# Tuning a nanobody against a bacterial acyltransferase

The starting design is a nanobody (VHH) that sits against a bacterial acyltransferase using all three CDR loops and a little of its framework. Every structure and binding outcome here is computed, and none is measured.

Target: THGIYYQANGRLSIGKGTYIAPNVGLITENHDVSEPNKRAGAKDVIIGEKCWIGMNSVILPGVTLGDHTVVGAGAIVTKSFLEGYCVIAGNPAKKIKEIEK

Starting nanobody: QVQLVESGGGLVQPGGSLRLSCAASGIFFFIYDRGWYRQAPGKQRELVARSDSSGTTTYADSVKGRFTISRDNDKSTVYLQMNSLKPEDTAVYYCNIGLNDPYILYEEESWGQGTQVTVSS

Modelled complex:
């Protein structure tokens, strides 16, 4: 996908059927070197199934997005939205509407 | 592009029922608005029922209580259950799928080819 920026300091998981639009930043980070056996978790990016990740958005380290999350164009996602089925937008991204299951 | 295939129309007696289906070929059906419109001979196309992605539904006054719009997101299909049909419901029924969300920066609208519903005594 063209224009996707991925900083590979941590793990990235993207669910089946998720669309990632151009110029999206997916930013991960490794754990602090002072805790060498705590690599998984807080700095990973986990995106659920059938999400829409809008153009020019940035997903920060440690964010988990539930299934059917729509990230609005240009959004800066600084926290997790675990339940999915919503549209989030803005900087910082906030839920702006629900999507019916 | 989204492509729409309607089915379920036909000839029915007054008081009868029909169920229209409209299958959409699209990856993200769940974010679209979807609806049914109809056009009788010599009349302008009119809204019958419409539902947005959040589930908010609007019906024309002439069909309230008789028609129900519904969907199956897994099958990317929208339905119109038509009960207590009257001769004035005779029309070509069109499926419409639309996306116009300022946060998604993507606008699309597609119409089906139409399916004939005829209610005659």
């Amino acid at each position: 996908t063209h224009g996707i920026y991925y900083q590979a300091n941590g793990r990235l998981s993207i669910g089946k059927g998720t669309y990632i639009a151009p110029n999206v930043g997916l930013i991960t980070e490794n754990h602090d070197v002072s805790e060498p056996n705590k690599r998984a978790g807080a700095k990973d990016v986990i995106i659920g199934e059938k999400c829409w990740i809008g153009m020019n958005s940035v997903i920060l380290p440690g964010v988990t997005l539930g299934d059917h999350t729509v990230v609005g164009a240009g959004a800066i996602v600084t926290k997790s939205f675990l339940e999915g089925y919503c549209v989030i937008a803005g900087n910082p991204a906030k839920k702006i509407k629900e999507i019916e299951k | 592009q989204v492509q729409l295939v309607e089915s379920g129309g036909g000839l029915v007696q007054p008081g009868g029922s029909l169920r229209l289906s409209c299958a959409a070929s699209g990856i993200f059906f769940f974010i679209y608005d979807r609806g049914w419109y109809r056009q009788a001979p010599g009349k302008q196309r009119e809204l019958v029922a419409r539902s947005d992605s959040s589930g908010t539904t609007t019906y024309a006054d002439s069909v309230k209580g008789r028609f129900t719009i519904s969907r199956d997101n897994d099958k990317s299909t929208v339905y119109l259950q038509m009960n207590s049909l009257k001769p004035e419901d005779t029309a070509v029924y069109y499926c419409n799928i639309g996306l116009n969300d300022p946060y998604i920066l993507y606008e699309e609208e597609s119409w089906g080819q139409g399916t004939q519903v005829t209610v005659s005594s």

Residues are numbered sequentially along each chain, with no antibody numbering scheme. In the nanobody's CDR1, F28 lies against target Y19, K50, C51 and W52, while F30 meets target H68 and I99. CDR2's S53 and the framework's R71 hold target E100. CDR3 spans target W52, V70, A73, A89 and I96, and its D101 forms a salt bridge with target K97.

Each mutant is built from the working design, the best so far, and compared with it. All replacements are in the nanobody.

## 1. Y103E and L105G

In CDR3, Y103 rests on target A89 and I96 and shares a backbone hydrogen bond with target A73, which L105 also touches. With both replaced, computed binding goes down, and the starting design stays.

E103 keeps only target I96, G105 hardly reaches target A73, and the backbone bond shifts to nanobody I104. Lost nonpolar contact is a plausible cause.

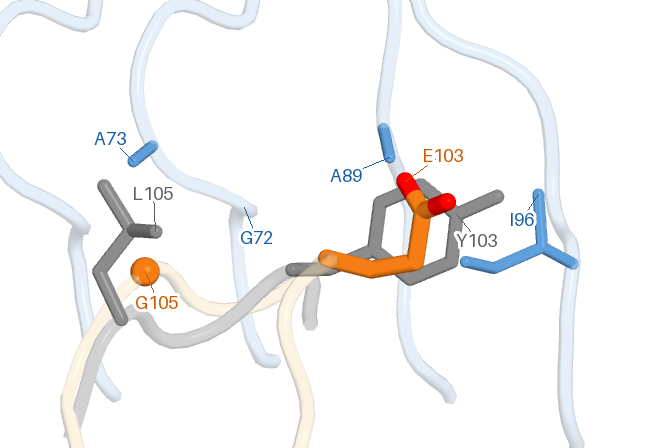
Y103E and L105G near target G72, A73, A89 and I96, with old side chains gray, new ones orange and target residues blue. In every panel, a dashed line is a polar contact in that particular model; only those that persist from model to model count as bonds in the text.

## 2. R34N and Y103S

CDR1's R34 has no steady target contact, while Y103 has its backbone bond and its packing on target A89 and I96. The calculation disfavors this pair, so it is dropped.

N34 makes no lasting contact either. S103 keeps the backbone bond but loses the packing, and nanobody R71 loses its salt bridge to target E100. Either loss could matter.

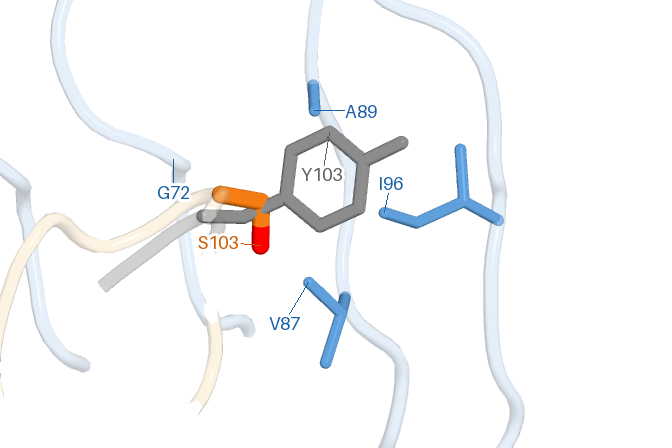
Y103S near target G72, V87, A89 and I96.

## 3. S53N

S53 in CDR2 bonds to target E100, backbone to backbone. With asparagine here, predicted affinity rises, and this mutant becomes the working design.

N53 keeps that bond, packs on target I99 and hydrogen-bonds to target K97. Nanobody R34 gains a salt bridge to target E100, though R71 loses some contacts. The longer side chain's reach probably helps.

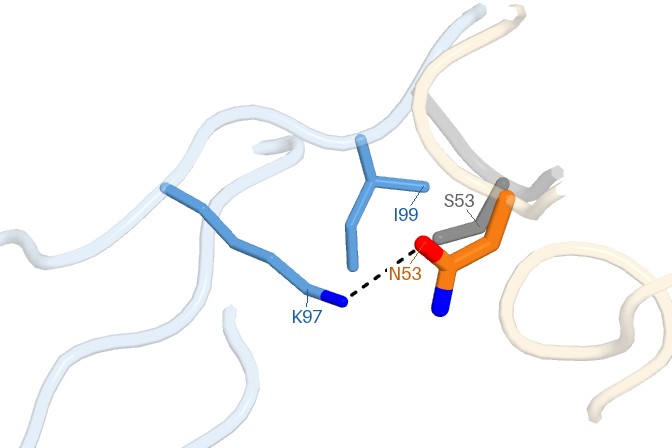
S53N with target K97 and I99.

## 4. F28V and S54I

F28 covers target Y19, K50, C51 and W52, and CDR2's S54 only brushes target E98 and E100. The modelled interaction gets stronger, and both replacements carry forward.

V28 touches just target W52, now joined by nanobody L99, while I54 leans on target K97. R71 recovers its contacts as the new polar links from R34 and N53 disappear. The broad footprint of F28 seems dispensable, though neither replacement can be credited alone.

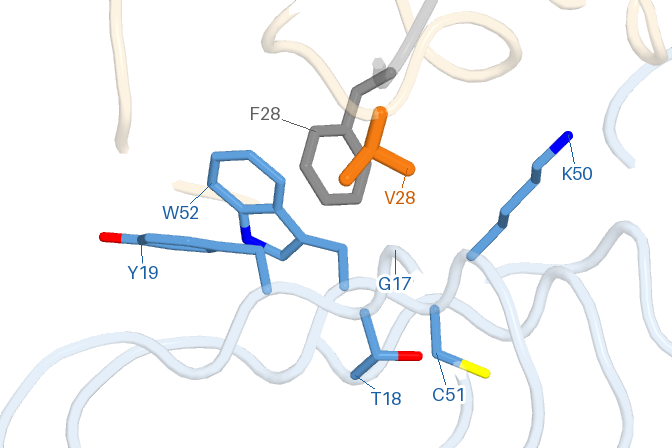
F28V beside target G17, T18, Y19, K50, C51 and W52.

## 5. I31Y, D52T and I104V

CDR1's I31 touches target W52, CDR2's D52 has no steady partner, and CDR3's I104 contacts target W52 and V70. Computed binding goes up, and all three join the working design.

Y31 spreads across target W52, V70, V87 and I99, plausibly filling a hydrophobic patch. V104 keeps only target W52, and T52 grazes target E100, where removing a negative charge may also help. Nanobody Y32 reaches target W52, and the G55 and D74 backbones bond to target E100 and K50, respectively. The D101 salt bridge is lost.

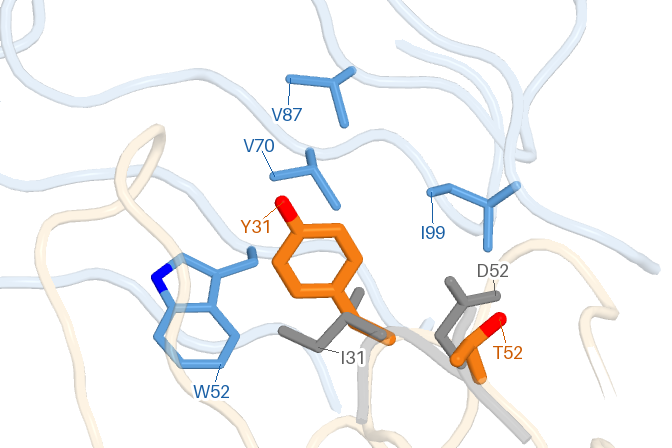
I31Y and D52T, shown with target W52, V70, V87 and I99.

## 6. N53H and V104L

N53 contacts target I99 and the E100 backbone, and V104 sits on target W52. Predicted affinity falls, leaving the working design unchanged.

H53 adds a hydrogen bond to target K97 and L104 adds target V70, but the G55 and D74 backbone bonds vanish. The larger side chains may nudge the nanobody out of position.

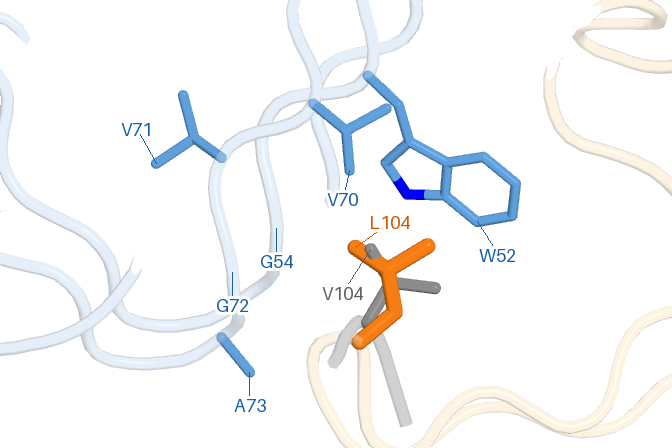
V104L near target W52, G54, V70, V71, G72 and A73.

## 7. Y31D, Y32P and I54V

Y31 covers the hydrophobic patch, Y32 adjoins target W52, and I54 now only skims target K97 through E100. This mutant is strongly disfavored by the calculation and is discarded.

No reliable bound structure emerges. A charge against nonpolar residues and a proline constraining CDR1 are both likely liabilities.

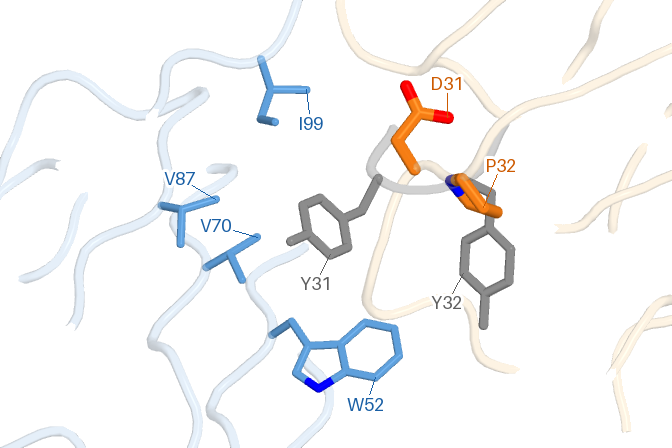
Y31D and Y32P laid onto the working design's pose, with target W52, V70, V87 and I99.

## 8. F30W, D101S and Y106R

F30 now nestles among target H68, V70, Y85 and I99. In CDR3, D101 barely reaches target K97, and Y106 lies on target W52. Computed binding drops sharply, and none of the three is kept.

The model cannot place this nanobody confidently. Tryptophan may be too bulky for the site, but the other replacements cloud the cause.

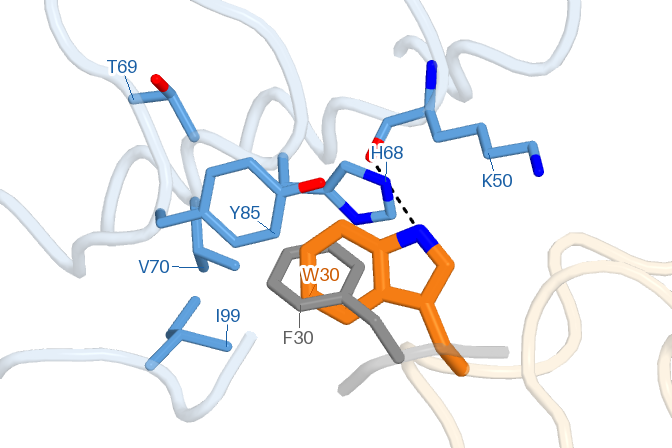
F30W among target K50, H68, T69, V70, Y85 and I99.

## 9. F30N

Here only F30 changes, the ring that contacts target H68, V70, Y85 and I99. The modelled interaction gets much weaker, so phenylalanine stays.

This single replacement leaves no dependable pose. A small polar amide presumably cannot replace the ring's nonpolar packing.

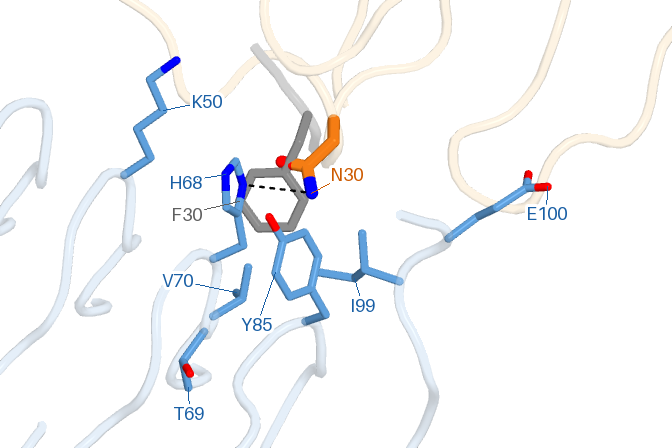
F30N with target K50, H68, T69, V70, Y85, I99 and E100.

## 10. Y31F and L99D

Y31 and CDR3's L99 both touch target W52, with Y31 extending to target V70, V87 and I99. Predicted affinity falls steeply, and the working design stands.

The pose is too uncertain to give contacts. Aspartate beside the tryptophan seems the harsher change, but the missing tyrosine hydroxyl could also count.

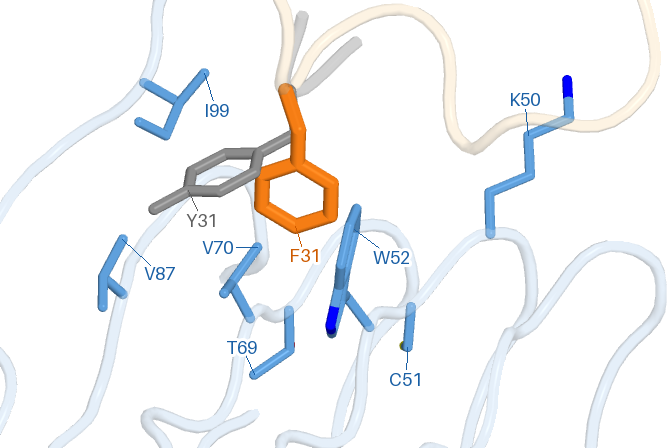
Y31F laid onto the working design's pose, with target K50, C51, W52, T69, V70, V87 and I99.

## 11. G98N and Y106M

In CDR3, G98 makes no steady target contact, and Y106 rests on target W52. The calculation favors this mutant, which becomes the working design.

M106 still lies on target W52, and N98 finds no regular partner. The contacts do not explain the gain.

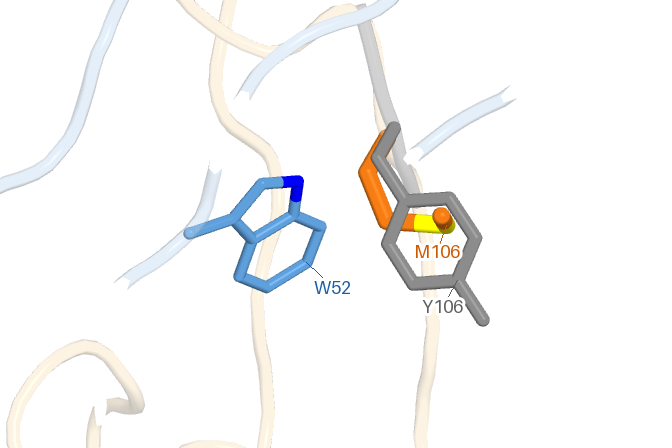
Y106M beside target W52.

## 12. F30Y, Y32F and G55F

F30 sits among target H68, V70, Y85 and I99, Y32 touches target W52, and CDR2's G55 grazes target E100. Computed binding goes far down, and the mutant is set aside.

Y30 bonds to the target K50 backbone but leaves target Y85, and F32 nearly loses target W52. F55 settles on target I99 and E100, while nanobody N53 loses target I99. The new contacts may come at the expense of a better fit.

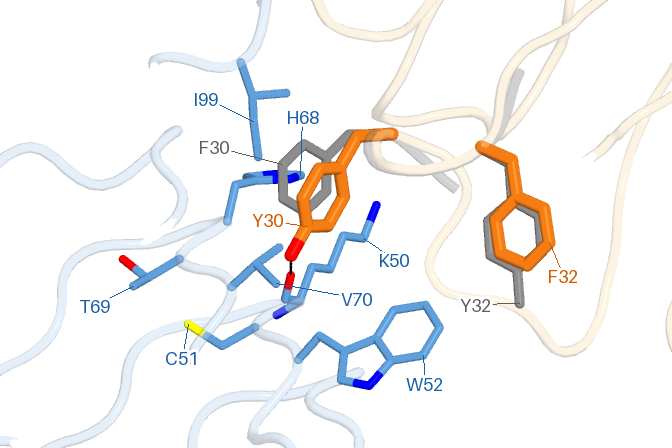
F30Y and Y32F near target K50, C51, W52, H68, T69, V70 and I99.

## 13. Y32H and I54K

Y32 lies against target W52, and I54 lightly touches target K97 through E100. The modelled interaction becomes far weaker, so neither replacement is kept.

H32 still meets target W52, and K54 forms no salt bridge with the nearby target glutamates. Nanobody F30, N53 and Y103 lose target Y85, I99 and V87, respectively, much as in mutant 12. Both mutants replace Y32, hinting that it supports the surrounding fit.

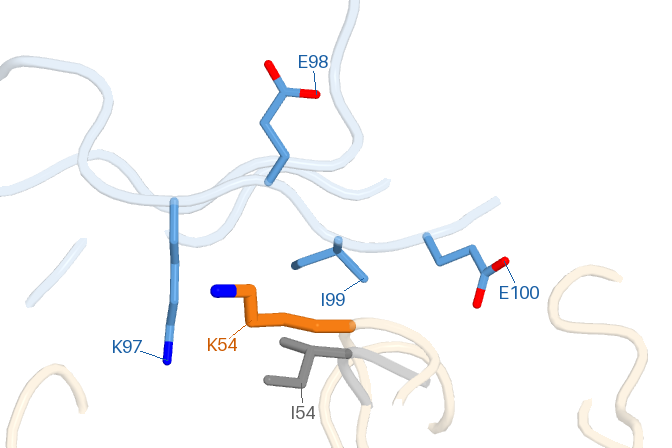
I54K beside target K97, E98, I99 and E100.

## 14. Y31I, N53S and Y103E

Y31 fills the hydrophobic patch, N53 touches target I99 and E100, and Y103 packs on target V87 and I96 while bonding to the A73 backbone. The calculation strongly disfavors the trio, and the working design remains.

No trustworthy pose is found. Two replacements restore starting residues and the third recurs from mutant 1, so several packing losses may add up.

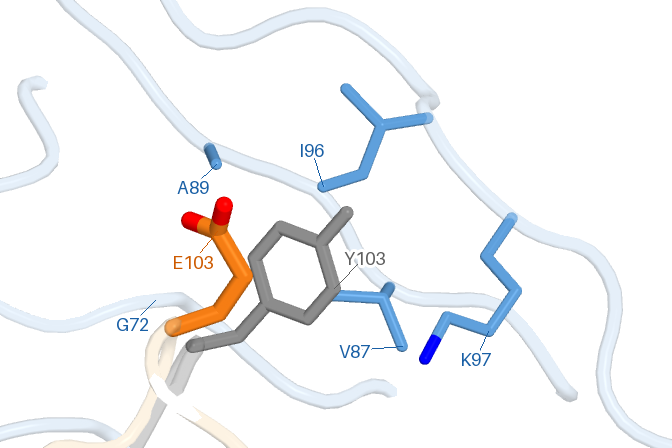
Y103E near target G72, V87, A89, I96 and K97.

## 15. Y31K, I54L and G55R

Y31 contacts target W52, V70, V87 and I99, while I54 and G55 skim the stretch around target E100. Predicted affinity plunges, and these replacements are dropped.

The nanobody's placement is again uncertain. Lysine's charge probably suits the hydrophobic patch poorly, although the CDR2 changes may contribute.

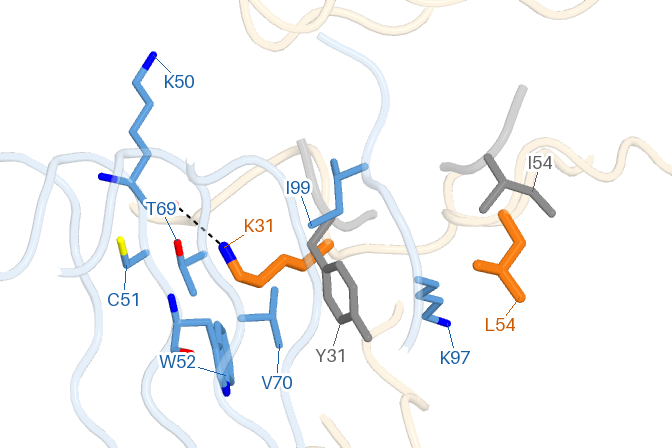
Y31K and I54L with target K50, C51, W52, T69, V70, K97 and I99.

## 16. I54T and Y103N

I54 brushes target K97 through E100, and Y103 covers target V87 and I96. Computed binding goes down, so the working design is retained.

T54 stays peripheral. N103 keeps target V87 and the backbone bond to target A73 but loses target I96. As in mutant 2, that bond alone seems unable to make up for the ring.

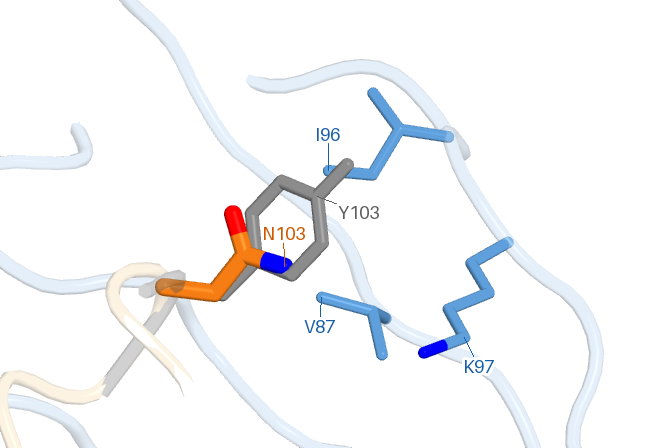
Y103N with target V87, I96 and K97.

## The final design

Mutant 11 is the best overall, with a confidently modelled interface and much stronger predicted binding than the start. It carries F28V, I31Y, D52T, S53N, S54I, G98N, I104V and Y106M.

Final nanobody: QVQLVESGGGLVQPGGSLRLSCAASGIVFFYYDRGWYRQAPGKQRELVARSTNIGTTTYADSVKGRFTISRDNDKSTVYLQMNSLKPEDTAVYYCNINLNDPYVLMEEESWGQGTQVTVSS

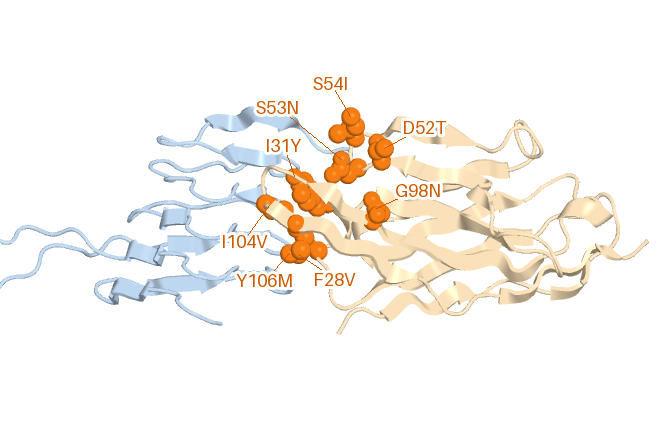
The final complex, with the target pale blue, the nanobody pale orange and side chains that differ from the start as orange spheres.

## What this target wants

The predictions favor nonpolar and aromatic cover around target W52, supplied by nanobody V28, Y31, Y32, L99, V104 and M106. They favor phenylalanine at nanobody position 30, against target H68, V70, Y85 and I99, and tyrosine at 31, reaching target V70, V87 and I99. Tyrosine is also preferred at 103, over target V87 and I96. Of these, only position 30 is tested alone.

At the target's C-terminal end, the calculation prefers asparagine at nanobody position 53, touching target I99 and bonding to the E100 backbone. Framework R71 supplies a salt bridge to that glutamate.

The predictions argue against charges at nanobody positions 31 and 99, smaller polar residues at 30 and 103, and bulky ones at 55, though most of that evidence comes from combined replacements. An extra hydrogen bond is no guarantee of higher predicted affinity when existing contacts are lost.